Researcher: What is the target?

Modeller: It is a RelE/ParE family toxin from a type II toxin-antitoxin system in Halobacteria. The site spans a strand and a helical surface with both hydrophobic and acidic side chains. All structures and binding effects here are computed predictions, not measurements.

Researcher: The target sequence is: MPLTVSEVTLHTEYVFSDLSSSKFSDQDKEDVLDDVDELREQLTTWNRYLNQSLGTLTTDGPHTVYRRRVGDLRSYFVRDGDTLWCIGVGERKNTYDRDLDKIIKRADTL

The starting antibody Fv, numbered sequentially along each chain, is: VH: QVQLVQSGAEMKKPGASVKVSCKASGYTFTDYYIHWVRQAPGQGLEWMGWIRPLSGKTNYAQKFQDWVTMTRDTSINTAYMELRLRSDDTAVYYCARTFIYQDPRSFDDWGQGTLVTVSS VL: DIQMTQSPSFLSASVGDRVTITCRASQGISNYLAWYQQKPGKAPKLLIYAADSLQRGVPSRFGGSGSGTEFTLTISSLQPEDFATYYCQQGKYTPSTFGPGTKVEIK

Folding the sequences together gives this model.
């Protein structure tokens, strides 16, 4: 299903919380910031880039969780209305299981 | 206490450059963008650009792209704005900060301002 | 560039009055709107971010509302220390842009 949004934004509390872990380097923080800026920049031209760049994760609840590779990291997104929220970051080497539980709980707060 | 303390007033001629400093204290310097905003006498506010202190990455308003250079020295928690001056660049120059994960972006602390006077 | 306008440019009010200042963006900026207070010779001070969120340490008499293209700053009961110039600022599009200001003076 094509994703169409007018905004891409960071969830301040959730992204800060995740990236404050000692397992993430200063470069990891920069990579996440740069990645969201790239999505925003591409959004002003068209949504084609988003649909080519995001993977979809199946959930039981009302939320579709999108994921994206950012170097050695994985960033997670949830759509809320016309906004695509970055609401979490995890290590790419990990399975989706624990990350996904966290992301679904966060999505319920939007 | 969060503080952004700027260097003192400067008087310059057109064609000269000015380098204004902004020393941060009371917070983790690399967790915040530093923005530069100017205000001509009796006028409103004009955003010039930002720097991310962690990487040194910058983003300039197109108007200033060929005229401004923003740098930082993380060892002394200090940001710099260097501007190649024209006769209409007289203004108070402010530094201000934004948490790097804050969306939408706003400026939650400001330096005291640095008057730069350009006289022909 | 996104043009920001403010209304009124100037207002005269008495202590205790309810004051309303309007800010308009030339295109939709969602809730990417902040309000600042500036007194002569001083740096701006953040009052409201994200259109309606009160900055820490700002008195509760200040409130913000709106989204999209039209936004309002309200001071519910004007105090002597509130006589200043007020600016709105959009943060959705680069370059970030400010409104021209609203000067609030004592009547």
């Amino acid at each position: 299903m094509p994703l169409t949004v007018s905004e891409v934004t960071l969830h301040t509390e959730y992204v800060f919380s995740d990236l404050s872990s000692s397992k993430f380097s200063d470069q990891d923080k920069e990579d996440v910031l740069d990645d969201v800026d790239e999505l925003r920049e591409q959004l002003t031209t068209w949504n084609r880039y988003l649909n080519q760049s995001l993977g979809t994760l199946t959930t039981d609840g009302p939320h579709t969780v999108y994921r994206r590779r950012v170097g050695d990291l994985r960033s997670y997104f949830v759509r809320d209305g016309d906004t695509l929220w970055c609401i979490g970051v995890g290590e790419r080497k990990n399975t989706y299981d624990r990350d996904l539980d966290k992301i679904i709980k966060r999505a319920d707060t939007l | 206490q969060v503080q952004l303390v700027q260097s003192g007033a400067e008087m310059k001629k057109p064609g000269a450059s000015v380098k204004v400093s902004c020393k941060a204290s009371g917070y983790t310097f690399t967790d915040y963008y530093i923005h530069w905003v100017r205000q001509a006498p009796g006028q409103g506010l004009e955003w010039m650009g930002w720097i991310r202190p962690l990487s040194g990455k910058t983003n300039y308003a197109q108007k200033f792209q060929d005229w401004v250079t923003m740098t930082r020295d993380t060892s002394i928690n200090t940001a710099y704005m260097e501007l190649r001056l024209r006769s209409d660049d007289t203004a108070v120059y402010y530094c201000a900060r934004t948490f790097i994960y804050q969306d939408p972006r706003s400026f939650d602390d400001w330096g005291q301002g640095t008057l730069v006077t350009v006289s022909s | 560039d996104i043009q920001m306008t403010q209304s009124p440019s100037f207002l005269s009010a008495s202590v205790g009055d309810r004051v309303t200042i309007t800010c308009r963006a030339s295109q939709g900026i969602s809730n990417y709107l902040a309000w600042y207070q500036q007194k002569p010779g001083k740096a701006p001070k953040l009052l409201i971010y994200a259109a309606d969120s009160l900055q820490r340490g700002v008195p509760s008499r200040f409130g913000g509302s709106g989204s999209g293209t039209e936004f309002t700053l309200t001071i519910s009961s004007l105090q002597p220390e509130d006589f200043a110039t007020y600016y709105c600022q959009q943060g959705k599009y680069t370059p970030s842009t400010f409104g021209p200001g609203t000067k609030v003076e004592i009547k």

What's the effect of VH L54N with VL Y32K on binding?

Modeller: VH Leu54 lies against target Asp26 and Glu30, while VL Tyr32 touches target Glu7 and hydrogen-bonds to Thr9. The predicted effect is positive, and this mutant becomes the working design. VH Asn54 hydrogen-bonds to target Glu30. VL Lys32, although near target Arg40, makes a salt bridge to Glu7 and a hydrogen bond to the Val8 backbone. Both plausibly suit their acidic neighbours, but neither can be credited alone.

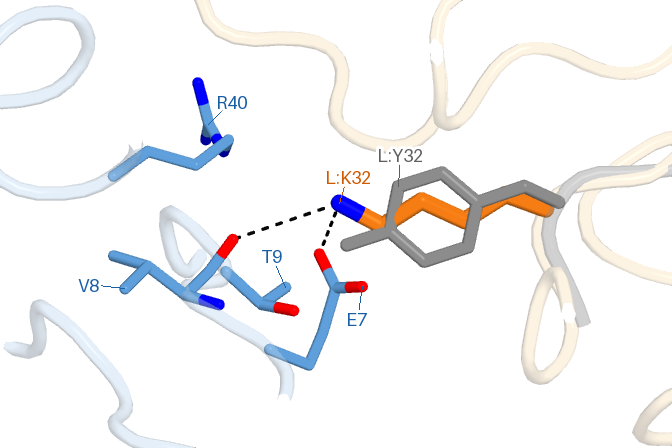
VL Y32K, with the old side chain gray, the new one orange, and target Glu7, Val8, Thr9 and Arg40 blue. In every panel, a dashed line is a polar contact in that particular model; the discussion ignores those that don't recur across predictions.

Researcher: Rank VH N54L, Q102I and R105N together against the working design.

Modeller: VH Asn54 contacts target Asp26 and Glu30, VH Gln102 grazes target Thr12, and VH Arg105 pairs with target Asp37. The working design is predicted to bind far more strongly. VH Ile102 rests against target Thr12, but VH Leu54 cannot keep the hydrogen bond and VH Asn105 finds no lasting partner. The lost polar contacts may outweigh the added packing.

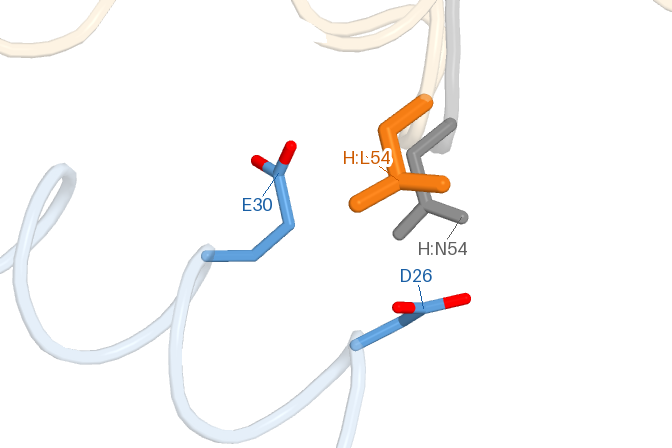
VH N54L beside target Asp26 and Glu30.

Researcher: How does VL K32R alter recognition?

Modeller: VL Lys32 engages target Glu7 and the Val8 backbone. Predicted recognition worsens sharply, and no reliable binding pose emerges. Arginine keeps the charge, so its bulkier tip may fit poorly in this particular design.

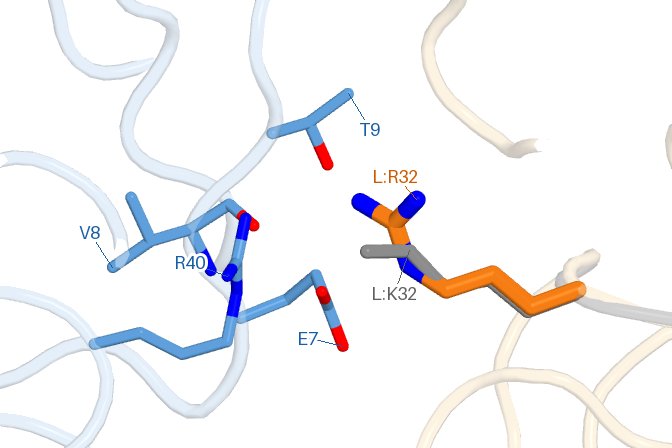
VL K32R laid onto the earlier pose, near target Glu7, Val8 and Arg40.

Researcher: Any binding benefit from VH F99Y and D103N with VL S30D?

Modeller: VH Phe99 touches target Thr12 and Phe16, VH Asp103 bonds to target Arg40 and the Leu10 backbone, and VL Ser30 brushes target Glu7. None; the set is a large predicted liability, with uncertain placement. Neutralising VH Asp103 would remove a salt bridge, though the other substitutions may contribute.

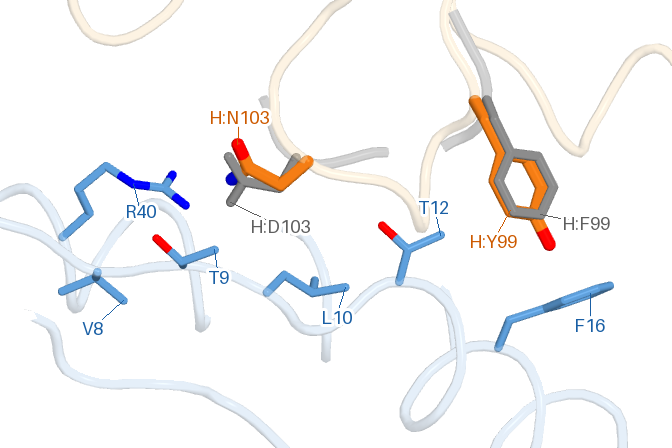
VH D103N and F99Y laid onto the earlier pose, near target Leu10, Phe16 and Arg40.

Researcher: Explain briefly how VH S55D with D103E changes binding.

Modeller: VH Ser55 hydrogen-bonds to target Glu30, and VH Asp103 pairs with target Arg40. The pair greatly erodes predicted binding and leaves the pose unresolved. VH Asp55 may repel target Glu30, and the longer glutamate may misplace its charge.

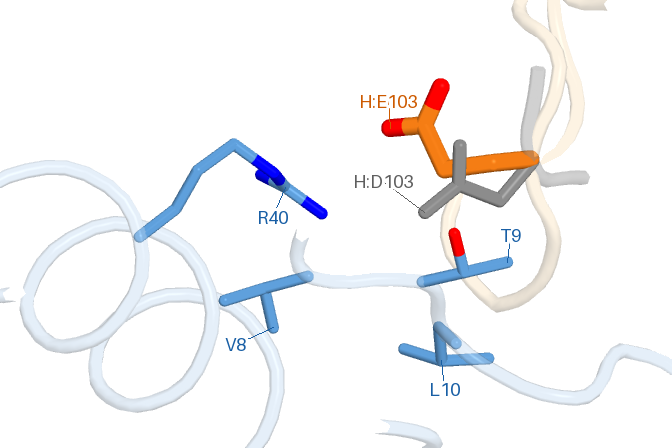
VH D103E laid onto the earlier pose, near target Thr9, Leu10 and Arg40.

Researcher: What's the effect of VH D103I with VL K32H?

Modeller: The old residues form salt bridges to target Arg40 and Glu7, respectively. The computed effect is strongly negative. The new contacts are uncertain, but isoleucine and a mostly neutral histidine probably give up both bridges.

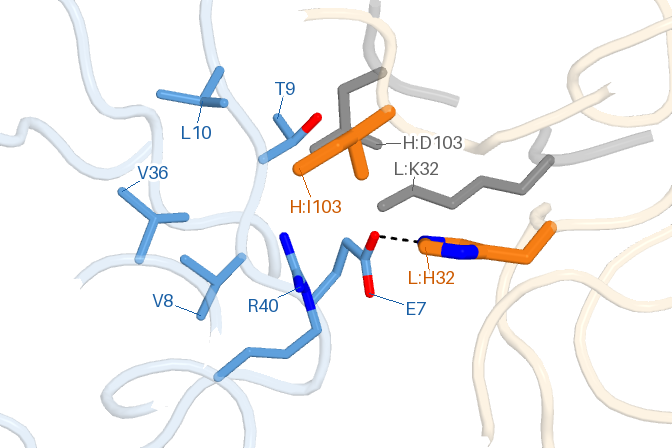
VH D103I and VL K32H near target Glu7, Leu10 and Arg40.

Researcher: Which binds more strongly, the working design or a mutant with VH N54H, S55D and F99H?

Modeller: VH Asn54 and Ser55 hydrogen-bond to target Glu30, while VH Phe99 meets target Phe16. The working design is predicted to be far stronger. The mutant cannot be placed reliably; charge repulsion and poorer hydrophobic packing are both possible causes.

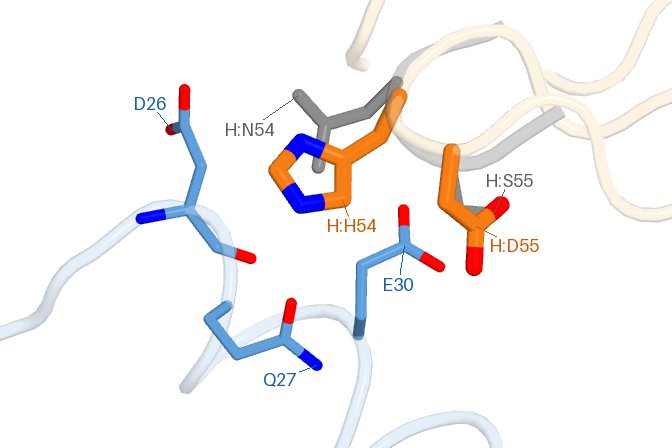
VH N54H and S55D laid onto the earlier pose, near target Asp26, Gln27 and Glu30.

Researcher: How do VH N54D and Y101K with VL K32R alter recognition?

Modeller: VH Asn54 meets target Glu30, VL Lys32 meets target Glu7, and VH Tyr101 nestles among target Leu10, Thr12, Val15, Phe16, Leu19 and Leu33. Modelled recognition worsens greatly, without a dependable pose. A lysine in that hydrophobic patch and an aspartate beside acids both look costly, though neither is isolated.

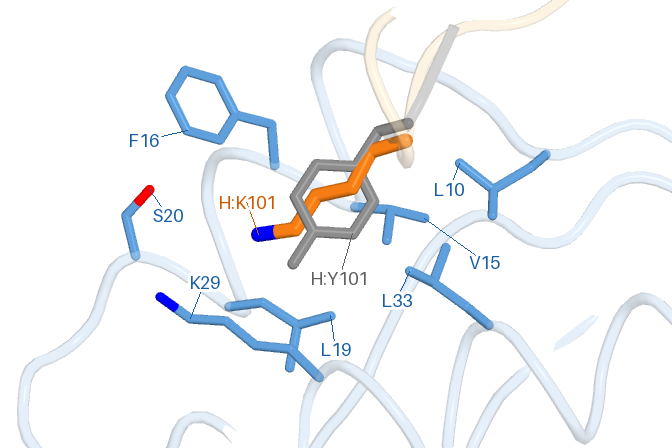
VH Y101K laid onto the earlier pose, among target Val15, Phe16, Leu19 and Leu33.

Researcher: Any benefit from VH I100L?

Modeller: VH Ile100 leans on target Leu33. None; it is a major predicted liability. The pose shifts, VH Leu100 only skims target Asp31, and VH Asn54 loses its hydrogen bond to target Glu30. These side chains are isomers, so branching seems to matter.

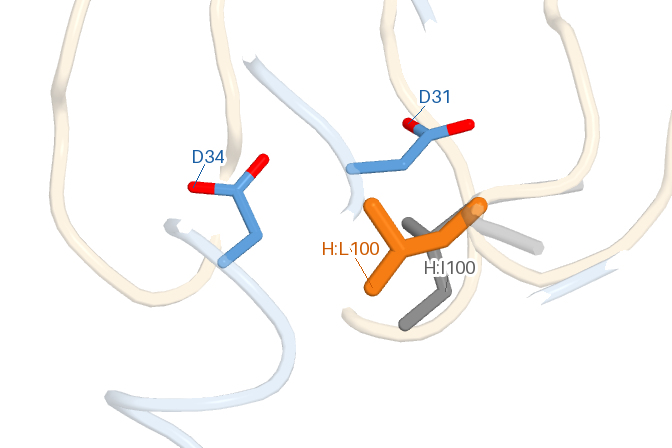
VH I100L near target Asp31 and Asp34, with the old binder laid onto the new pose.

Researcher: How does VH Y101T change binding?

Modeller: VH Tyr101 covers the hydrophobic patch around target Phe16. Replacing it severely erodes predicted binding. No trustworthy pose results, but threonine is probably too small to stand in for the ring.

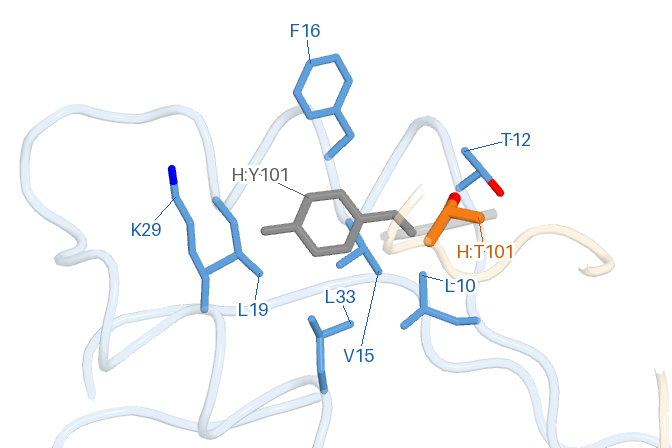
VH Y101T laid onto the earlier pose, among target Leu10, Phe16, Leu19 and Leu33.

Researcher: What's the effect of VH P53S?

Modeller: VH Pro53 has no lasting target contact. The predicted effect is about neutral, so the working design keeps proline. Serine also stays clear of the target, and neighbouring VH Asn54 loses touch with target Asp26 at little apparent cost.

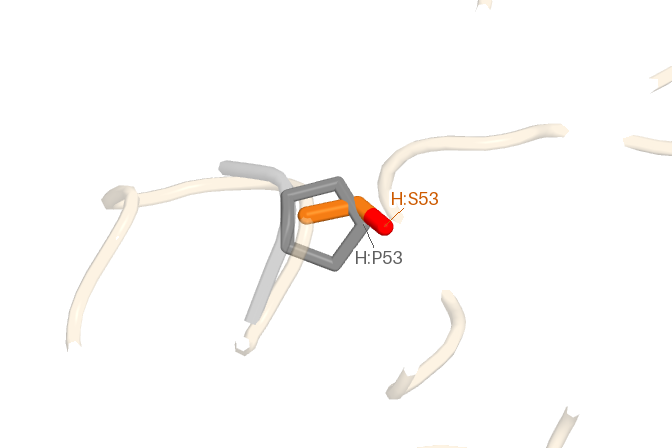
VH P53S, with no target residue close enough to draw.

Researcher: Rank VH Y101L and D103F with VL K32N against the working design.

Modeller: The old residues hold the target's hydrophobic patch, Arg40 and Glu7, respectively. The working design is expected to bind far more strongly. The mutant's geometry is unresolved, but losing the tyrosine ring along with both charges could explain the drop.

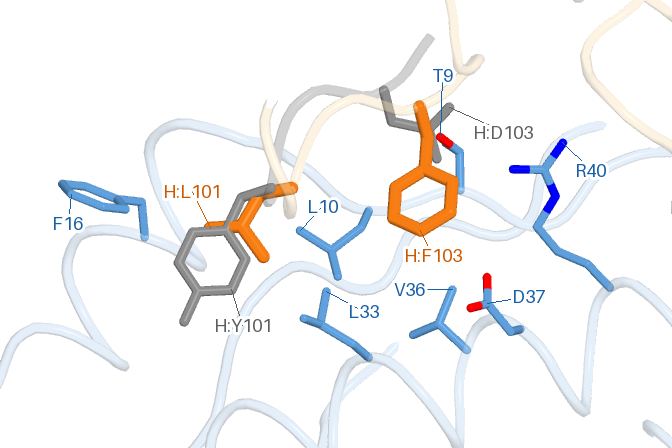
VH Y101L and D103F near target Leu10, Phe16, Leu33 and Arg40.

Researcher: How do VH F99Y, Q102Y and D103I alter recognition?

Modeller: VH Phe99 contacts target Thr12 and Phe16, VH Gln102 brushes target Thr12, and VH Asp103 pairs with target Arg40. Predicted recognition is much worse, with no clear pose. The missing salt bridge is again a suspect, as is crowding from the tyrosines.

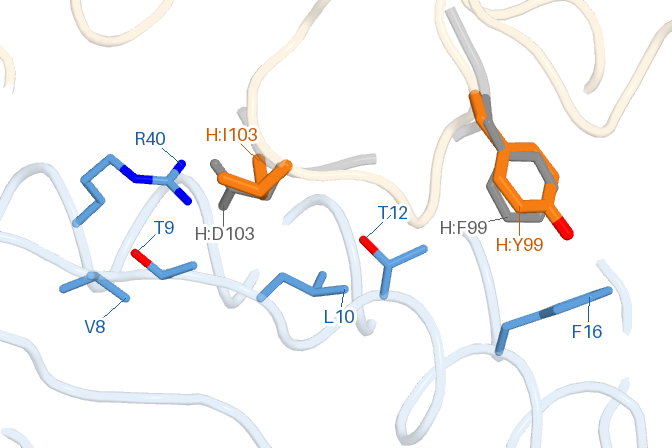
VH D103I and F99Y laid onto the earlier pose, near target Thr12, Phe16 and Arg40.

Researcher: Any binding benefit from VL N31K?

Modeller: VL Asn31 makes no persistent contact with the target. Yes, there is a predicted benefit, and the substitution joins the working design. Lysine finds no steady partner either, so contacts don't explain the gain. Longer-range attraction to the acidic target is one possibility.

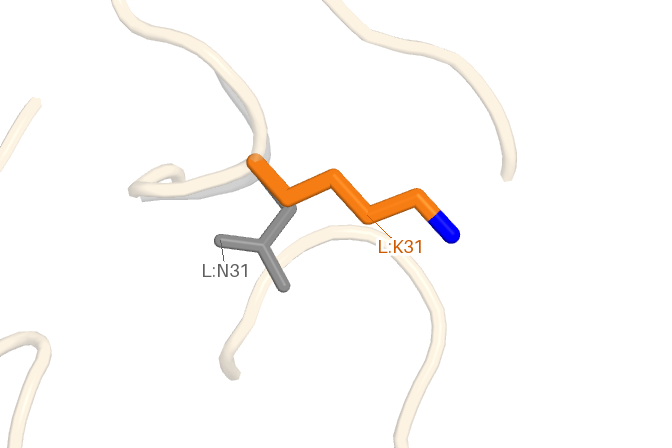
VL N31K, with no target residue close enough to draw.

Researcher: Explain how VH N54L with VL I29H and K32R changes binding.

Modeller: VH Asn54 bonds to target Glu30, VL Ile29 has no steady partner, and VL Lys32 holds target Glu7 and Val8. The combination boosts predicted binding and is carried forward. VH Leu54 lies against target Asp26 and Glu30, while VL His29 and Arg32 only graze target Ser6 and Glu7, respectively. VL Lys92 trades its hydrogen bond to the target's Ser6 backbone for bonds to the Val8 backbone and Thr9, despite nearing Arg40. That rearrangement may help, but no single substitution can be credited. VL K32R fares badly alone, so its effect appears to depend on context.

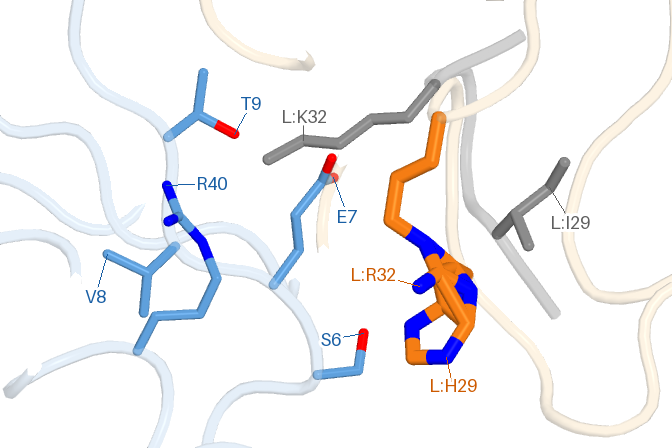
VL K32R and I29H near target Ser6, Glu7, Val8, Thr9 and Arg40.

Researcher: Which design is best overall?

Modeller: That last mutant, which has a confidently modelled interface and is predicted to bind far better than the start. It carries VL I29H, N31K and Y32R, with VH Leu54 restored: VH: QVQLVQSGAEMKKPGASVKVSCKASGYTFTDYYIHWVRQAPGQGLEWMGWIRPLSGKTNYAQKFQDWVTMTRDTSINTAYMELRLRSDDTAVYYCARTFIYQDPRSFDDWGQGTLVTVSS VL: DIQMTQSPSFLSASVGDRVTITCRASQGHSKRLAWYQQKPGKAPKLLIYAADSLQRGVPSRFGGSGSGTEFTLTISSLQPEDFATYYCQQGKYTPSTFGPGTKVEIK

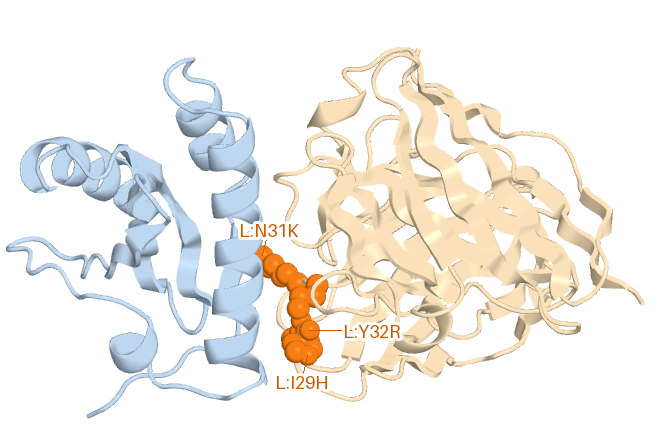
The final complex, with the target pale blue, the binder pale orange, and side chains that differ from the start as orange spheres.

Researcher: What does this target want from a binder?

Modeller: The predictions favor a hydrophobic centre: a large aromatic at VH Tyr101, beta-branched VH Ile100 against target Leu33, and VH Phe99 against target Phe16. Single substitutions support the first two.

Around it, they favor complementary polar groups. VH Arg52, Ser55, Lys57 and Arg105 face the target's Glu30, Asp34 and Asp37, while VL Lys92 pairs with target Glu7. The short acid VH Asp103 meets target Arg40, and every mutant replacing it fares badly, though always alongside other substitutions.

They disfavor shrinking VH Tyr101, reshaping VH Ile100 and, less certainly, adding acids near target Glu30. The room for predicted improvement lies mainly at VL positions 29 to 32, where Lys31 helps and other substitutions are best judged in combination.